One acidic residue gives this site its character: a glutamate in the middle of a target helix, with more glutamates on either side. The target is a DUF6869 domain-containing protein from Gammaproteobacteria.

Target sequence: MEMEEFNAWVDAYIEVHDSDGANDEHHPCYWAIEKFADMEMDFPDLNWAAMLQIISTTTSDSVIQSLAEGPLEELVELHGVEYIDKIEKEAQSNLNFRLLLRELIETTDKTIWNRILRARSDD

That residue is Glu73. Together with Glu69, Glu74 and Glu77 it forms a strongly negative patch, and Leu78 and Met41 add greasy surface nearby. The binder is a 68-residue minibinder that meets the site with two helices.

Starting binder: NSELESIVNELIKPVIQLIFEYEEKLEKAKDKGDEEEAEEIEEILIILAEILKALFRIRYIVRQMQRQ

Folding the sequences together gives this model.
């Protein structure tokens, strides 16, 4: 994926959620929501990178909540074993990521969920 | 509202489990060199992936409705 396309995806995702367009399939930025869904099975690394760039760009509550209840939850459900080490490492150094993690809904995998709980704590 | 979200989550879990099981079956078919079986399993995985994407979207919509 070209850098210009990646940046456009990030900006469109922020725009669609900041403009209350997430329920409107005809919103001009709706494709950014669909792109996360299309890529999550086979390209989780790109979804991970996009989430990190989004939270570095905005602190909007609407955007953070939407990431937590969509792309991040789905990443954990599909790739949690692969990503739990990355999640722990990122949470140690990135306050915005810890804030994103705090919006994450409990997963059914108790071992992964307990590690997420510890990673998002300010202890 | 929370009942509908719970039902959607209960549908998502077995679909994910089936995807993992068929991915394991695909690996075994490839290891045996059974290209016909591997191709059939790949077709099943495509369908399961589309089902999962639809369920994730339904879960998102249900959550948005609960906030309105």
């Amino acid at each position: 994926m070209e850098m210009e396309e990646f940046n456009a995806w990030v900006d469109a995702y922020i725009e669609v959620h900041d403009s209350d367009g997430a329920n409107d399939e005809h919103h001009p930025c709706y494709w950014a929501i669909e792109k996360f869904a299309d890529m999550e099975m086979d390209f989780p690394d790109l979804n991970w990178a996009a989430m990190l760039q989004i939270i570095s760009t905005t602190t909007s509550d609407s955007v953070i909540q939407s990431l937590a209840e969509g792309p991040l939850e789905e990443l954990v459900e599909l790739h949690g074993v692969e990503y739990i080490d990355k999640i722990e490492k990122e949470a140690q150094s990135n306050l915005n990521f810890r804030l994103l993690l705090r919006e994450l809904i409990e997963t059914t995998d108790k071992t992964i969920w307990n590690r997420i709980l510890r990673a998002r704590s300010d202890d | 509202n929370s009942e509908l979200e719970s039902i959607v989550n209960e549908l998502i879990k077995p679909v994910i489990q089936l995807i993992f099981e068929y991915e394991e079956k695909l690996e075994k078919a490839k290891d045996k060199g059974d290209e016909e079986e591997a191709e059939e399993i790949e077709e099943i995985l495509i369908i399961l992936a589309e089902i999962l994407k639809a369920l994730f979207r339904i879960r998102y919509i249900v959550r948005q409705m609960q906030r309105q």

In the starting design, binder helix 2 does most of the work. Arg59 and Arg63 form salt bridges with Glu73, Arg59 also reaches Glu77, and Arg67 pairs with Glu69. Leu52 and Phe56 supply nonpolar contact, and Lys53 pairs with Asp38. From helix 1, Ile16 touches Leu78 and Lys13 touches Thr108.

All structures and outcomes here are computed; none is measured. Each trial changes the template, the best design so far, and a mutation is carried forward only if it is predicted to improve binding.

### Trial 1: Arg63→Phe

If Arg63→Phe is made on helix 2, the binder is predicted to bind the target far worse. In the template, Arg63 hydrogen-bonds to the backbone of target Glu69, packs against that residue and forms a salt bridge with Glu73. The model finds no reliable placement for the Phe63 variant. A likely reason is charge: phenylalanine cannot pair with a glutamate.

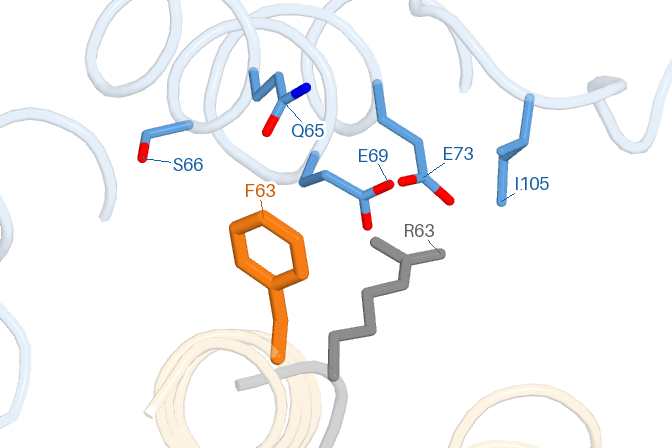
Arg63→Phe near target Glu69 and Glu73, with the old side chain in gray, the new one in orange and the target's residues in blue. Dashes in these pictures mark polar contacts in a single prediction; a bond that most other predictions lack is treated as absent in the text.

### Trial 2: Arg59→Thr

When Arg59→Thr is modeled, the complex with the target is strongly destabilized. Arg59, one turn before Arg63 on helix 2, packs on target Glu73 and forms salt bridges with both Glu73 and Glu77. Threonine is short and uncharged, so it probably cannot replace either bridge. The predicted pose is too uncertain to show what Thr59 touches instead.

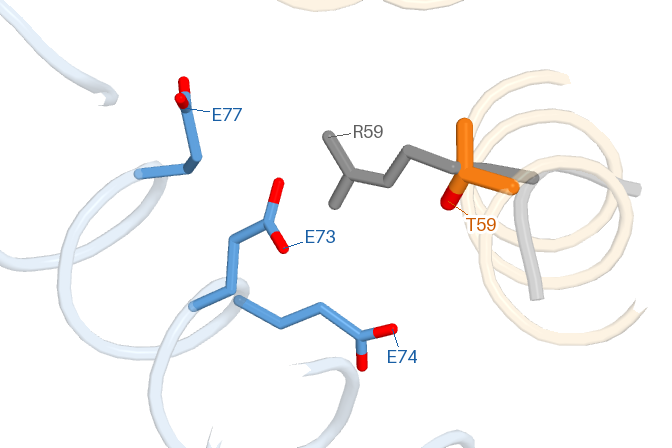
Arg59→Thr beside target Glu73, Glu74 and Glu77.

### Trial 3: Arg67→Gln

Flag on Arg67→Gln: a plain loss of affinity is predicted. Near the end of helix 2, the template's Arg67 forms a salt bridge with target Glu69. Gln67 keeps only a marginal contact with that glutamate. Glutamine is polar but neutral, so the loss of charge attraction plausibly accounts for the drop.

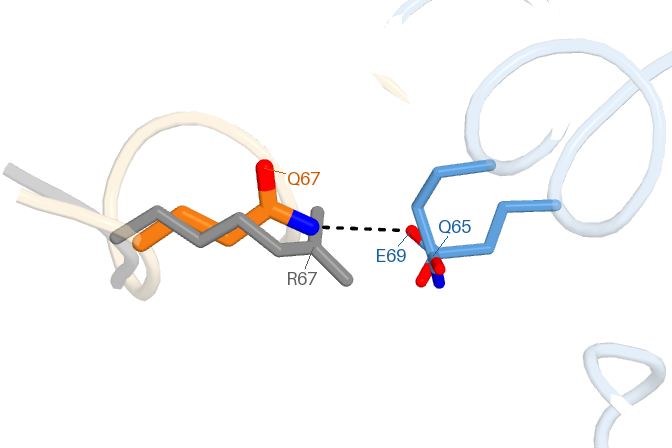
Arg67→Gln near target Gln65 and Glu69.

### Trial 4: Arg63→Gln

If Arg63→Gln is made, the binder is predicted to bind far worse. The position is the one from trial 1, where arginine contacts target Glu69 and bridges to Glu73. Glutamine can still form hydrogen bonds, yet the modeled complex has no dependable pose. Since phenylalanine and glutamine both lack a positive charge, that charge is probably what the position needs.

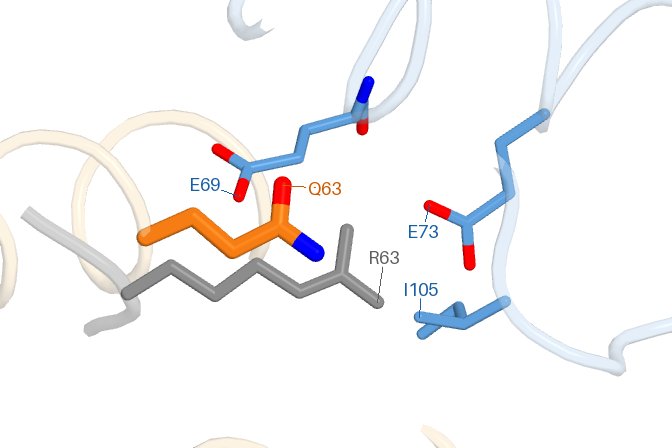
Arg63→Gln near target Glu69 and Glu73.

### Trial 5: Ile16→Trp

When Ile16→Trp is modeled, the complex is strongly destabilized. Ile16 sits on helix 1, where it packs against target Leu78. Tryptophan is also largely nonpolar but much bulkier, so it may simply be too large for this spot. The variant's own contacts cannot be read with confidence, which leaves that explanation tentative.

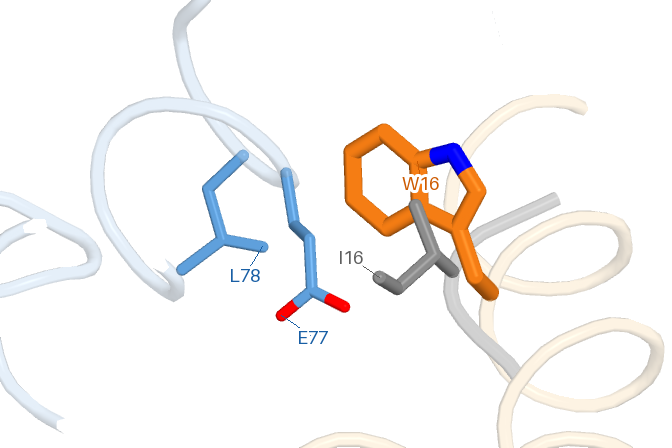
Ile16→Trp near target Glu77 and Leu78, with the variant laid onto the template's pose.

### Trial 6: Leu52→Ala

Flag on Leu52→Ala: a large loss of affinity is predicted. Leu52, on helix 2, packs against target Leu78 in the template. Alanine is nonpolar too, but it has far less side chain to offer, and the likely cost is lost hydrophobic contact. No trustworthy interface emerges for the variant.

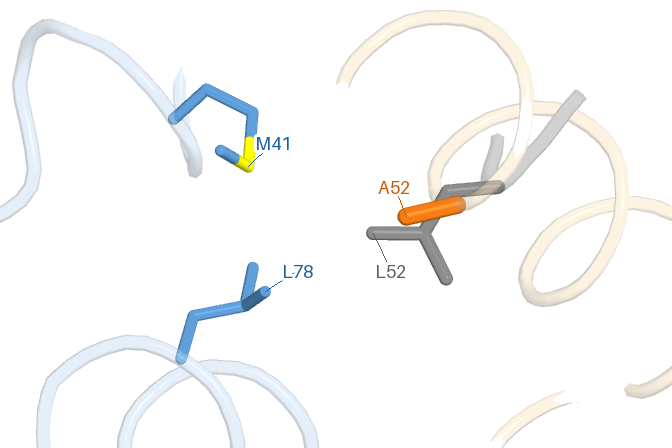
Leu52→Ala near target Met41 and Leu78.

### Trial 7: Arg59→His

If Arg59→His is made, the binder is predicted to bind far worse. The template's arginine holds salt bridges to target Glu73 and Glu77. Histidine is shorter and usually carries little positive charge near neutral pH, so it is probably a poor stand-in, as threonine is. Once more, the model does not settle on a pose.

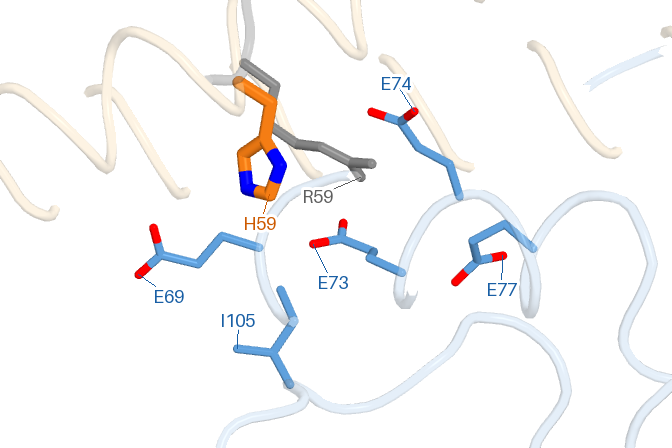
Arg59→His near target Glu73 and Glu77.

### Trial 8: Leu52→Ile

When Leu52→Ile is modeled, the complex with the target is stabilized, a plain gain, and the mutation is carried forward. Ile52 itself makes only slight contact with target Met41, whereas Leu52 packed on Leu78. The gains lie elsewhere on helix 2: Ala49 now packs on Met41, and Tyr60 packs on and hydrogen-bonds to His17. Ile16 loses its contact with Leu78. Leucine and isoleucine are the same size but branch differently, so a small shift in how the helices settle is possible, though the contacts do not prove it.

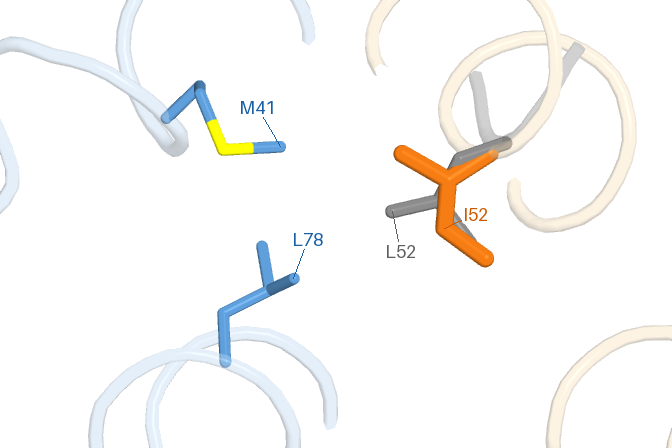
Leu52→Ile near target Met41 and Leu78.

### Trial 9: Ala49→Tyr

Flag on Ala49→Tyr: a probable no-op for predicted affinity. The template, now carrying Ile52, has Ala49 packed on target Met41. Tyr49 packs on the same methionine, while Arg67 loses a contact with Gln65. The larger aromatic side chain brings no new partner, which fits the flat result. The template keeps alanine.

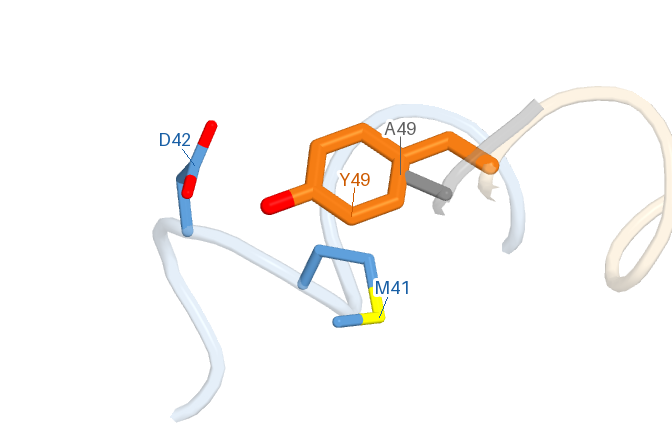
Ala49→Tyr near target Met41 and Asp42.

### Trial 10: Phe56→Tyr

If Phe56→Tyr is made, the binder is predicted to bind far worse. In the template, Phe56 on helix 2 packs on target Glu40, Glu74 and Leu78. The variant is modeled in a different pose, where Tyr56 touches Leu78, His79 and Val81 and hydrogen-bonds to Asp109. The only chemical difference is one added hydroxyl, so its polarity may disfavor the original packing.

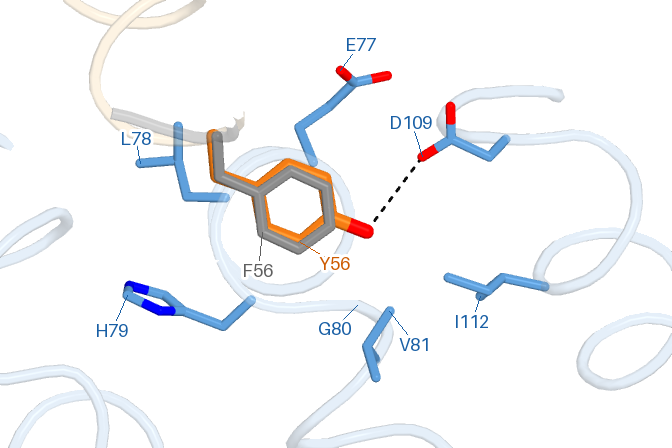
Phe56→Tyr near target Leu78, His79, Val81 and Asp109, with the old binder laid onto the new pose.

### Trial 11: Phe56→Leu

When Phe56→Leu is modeled, the complex is strongly destabilized. The phenylalanine's contacts with target Glu40, Glu74 and Leu78 are replaced by nothing the model can place securely. Leucine is hydrophobic but smaller and lacks the aromatic ring. Greasiness alone therefore seems not to be enough here.

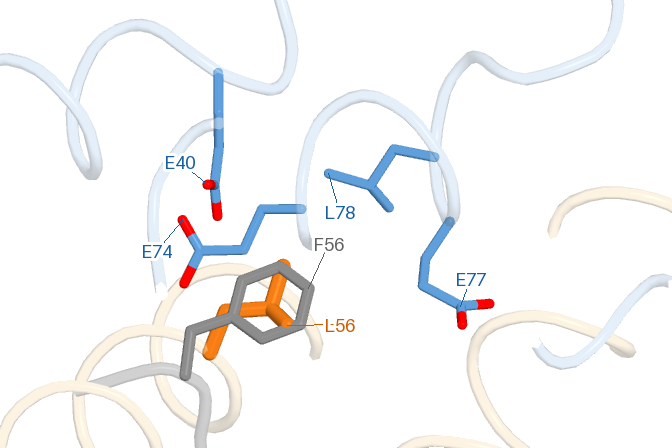
Phe56→Leu near target Glu40, Glu74 and Leu78.

### Trial 12: Glu37→Lys

Flag on Glu37→Lys: another likely no-op for predicted affinity. Glu37 lies early in helix 2 and has no steady contact with the target, and neither does Lys37. Even a full reversal of charge appears to matter little this far from the interface. The mutation is not carried forward.

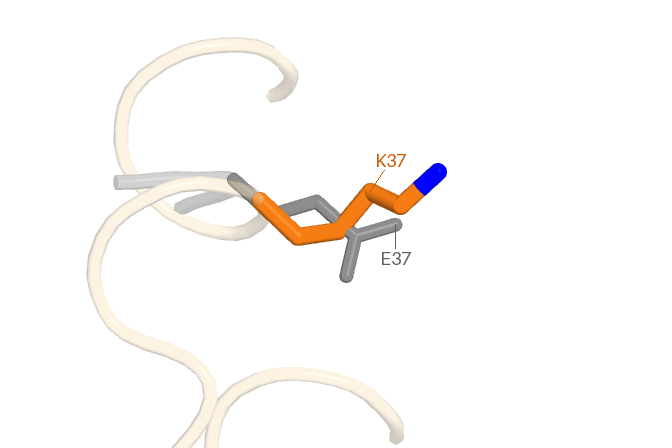
Glu37→Lys on the binder, with no target residue close enough to be drawn.

### Trial 13: Arg59→Gln

If Arg59→Gln is made, the binder is predicted to bind far worse. The template's Arg59 still packs on target Glu73 and bridges to Glu73 and Glu77. Glutamine is fairly long and polar, but it is neutral, so hydrogen-bonding ability probably cannot make up for the missing charge. The variant's position on the target remains unresolved.

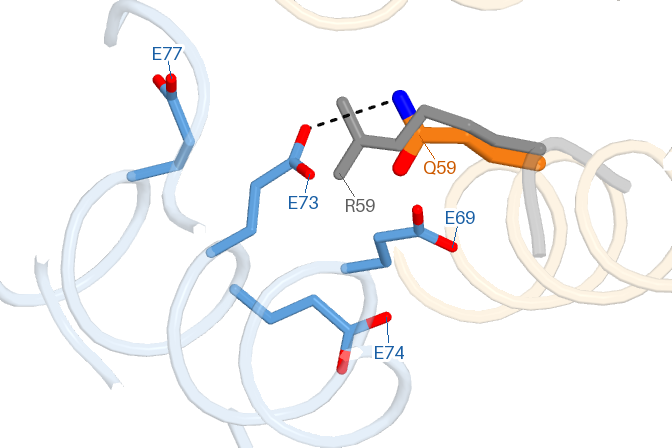
Arg59→Gln near target Glu73 and Glu77.

### Trial 14: Arg59→Asn

When Arg59→Asn is modeled, the complex is strongly destabilized. The same two salt bridges, to target Glu73 and Glu77, are at stake. Asparagine is neutral like glutamine and shorter still, so it likely offers the acids even less. The computed pose is again not one to rely on.

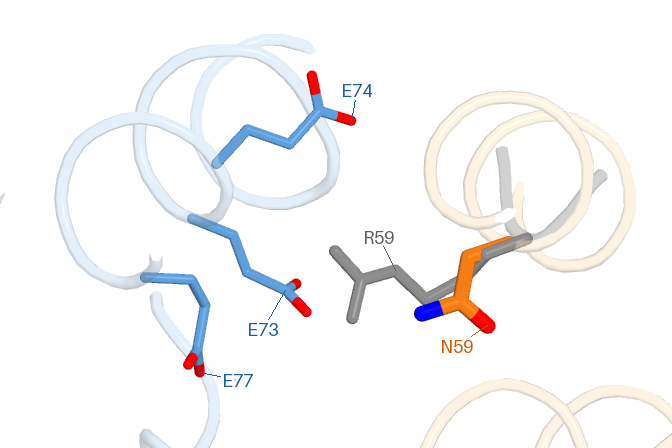
Arg59→Asn near target Glu73, Glu74 and Glu77.

### Trial 15: Phe56→Asn

Flag on Phe56→Asn: a large loss of affinity is predicted. Phe56 packs on target Glu40, Glu74 and Leu78, and asparagine is small, polar and not aromatic. It probably cannot supply the same nonpolar contact. What Asn56 would touch is unclear, because the model is unsure where the binder sits.

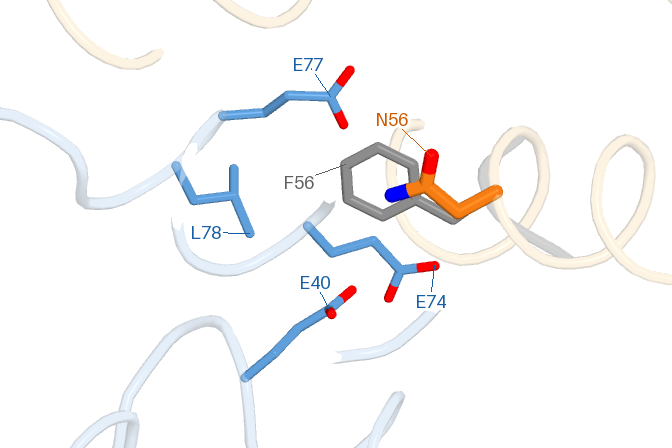
Phe56→Asn near target Glu40, Glu74 and Leu78, with the variant laid onto the template's pose.

### Trial 16: Arg59→Phe

If Arg59→Phe is made, the binder is predicted to bind far worse. Phenylalanine is large enough to pack, but it has no charge with which to replace the bridges to target Glu73 and Glu77. That is the likely problem, and it matches the other substitutions at this position. No firm pose is found.

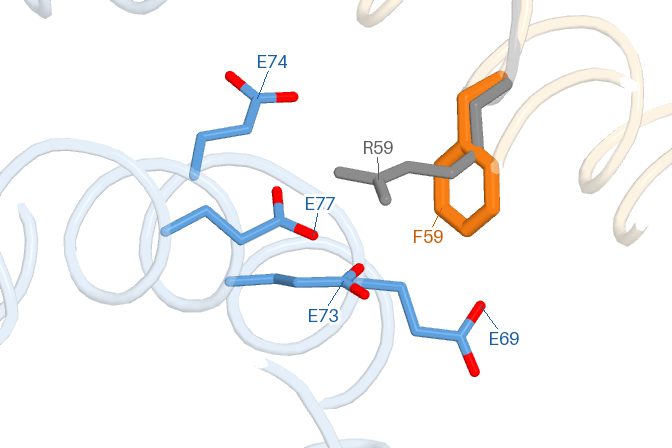
Arg59→Phe near target Glu73 and Glu77, with the variant laid onto the template's pose.

### Trial 17: Ile52→Phe

When Ile52→Phe is modeled, the complex is strongly destabilized. The template's Ile52 makes only light contact with target Met41, so little direct contact is there to lose. Phenylalanine is considerably bigger, and crowding is a reasonable guess, but without a dependable pose the contacts cannot confirm it.

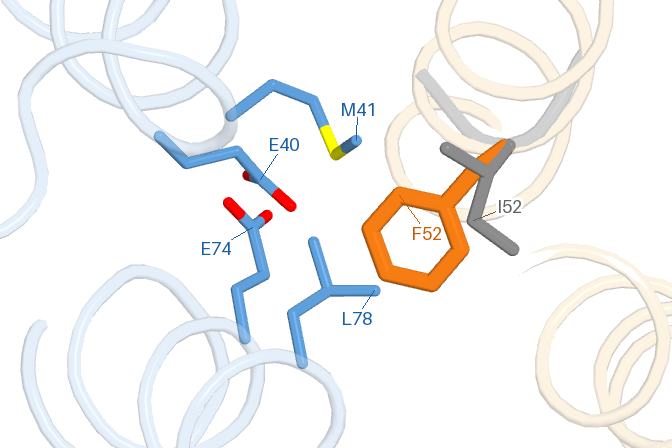
Ile52→Phe near target Met41 and Leu78.

### Trial 18: Tyr60→Trp

Flag on Tyr60→Trp: a plain gain in affinity is predicted, and the mutation is carried forward. Tyr60, on helix 2, packs on target His17 and Ile33 and hydrogen-bonds to His17. Trp60 gives up that hydrogen bond and the Ile33 contact but packs on His17, Ser66 and Glu69. On helix 1, Ile19 gains contact with Met41, while Arg63 and Arg67 lose some packing. Tryptophan's larger aromatic surface may outweigh these losses.

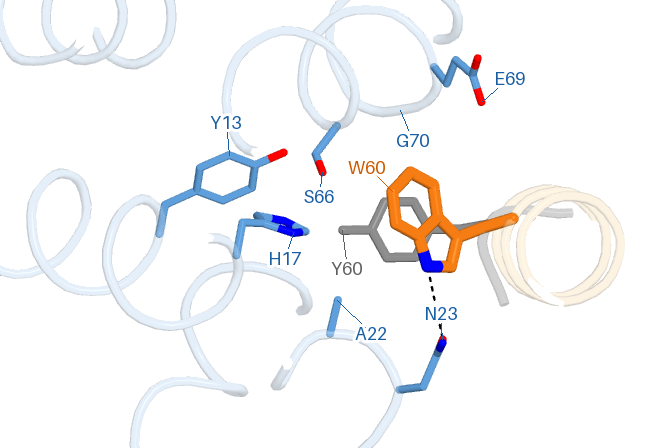
Tyr60→Trp near target His17, Ser66 and Glu69.

### The final design

The overall best design carries two mutations, Leu52→Ile and Tyr60→Trp. It is predicted to bind far better than the starting binder, with a confidently modeled interface.

Final binder: NSELESIVNELIKPVIQLIFEYEEKLEKAKDKGDEEEAEEIEEILIILAEIIKALFRIRWIVRQMQRQ

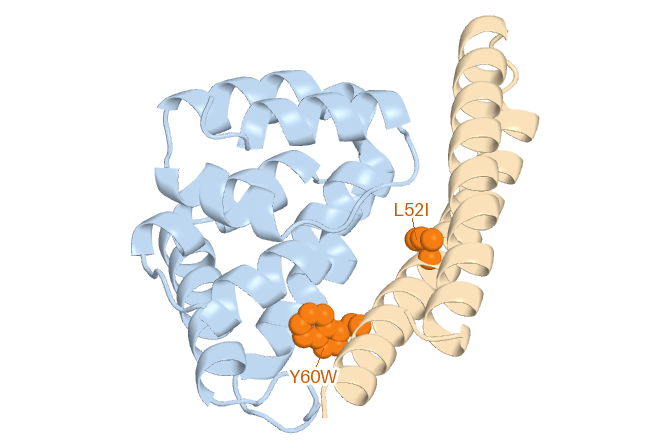
The whole final complex, with the target in pale blue, the binder in pale orange and the side chains that differ from the start as orange spheres.

### What this target wants from a binder

The predictions favor positive charge facing the target's glutamates. Arg59 is the clearest case: threonine, histidine, glutamine, asparagine and phenylalanine are all predicted to be far worse. Arg63 tolerates neither phenylalanine nor glutamine, and Arg67 loses less, but still plainly, with glutamine. Lysine is untested at all three positions.

Position 56 favors phenylalanine; tyrosine, leucine and asparagine all fare far worse. Position 52 favors a mid-sized, branched nonpolar side chain, with isoleucine ahead of leucine and both alanine and phenylalanine poor. Position 60 favors tryptophan over tyrosine, the only pair compared there. On helix 1, position 16 prefers isoleucine to tryptophan.

Position 49 accepts alanine or tyrosine, and position 37 accepts either charge, so neither looks like a place to seek affinity. Lys53, which pairs with target Asp38, and Arg57, which hydrogen-bonds to Tyr30 and the backbone of Ala22, belong to the final interface but were never varied, so their importance remains open.

The predictions advise against neutralizing the arginines that face the acidic patch, changing the aromatic residue at 56, or forcing bulk into positions 16 and 52.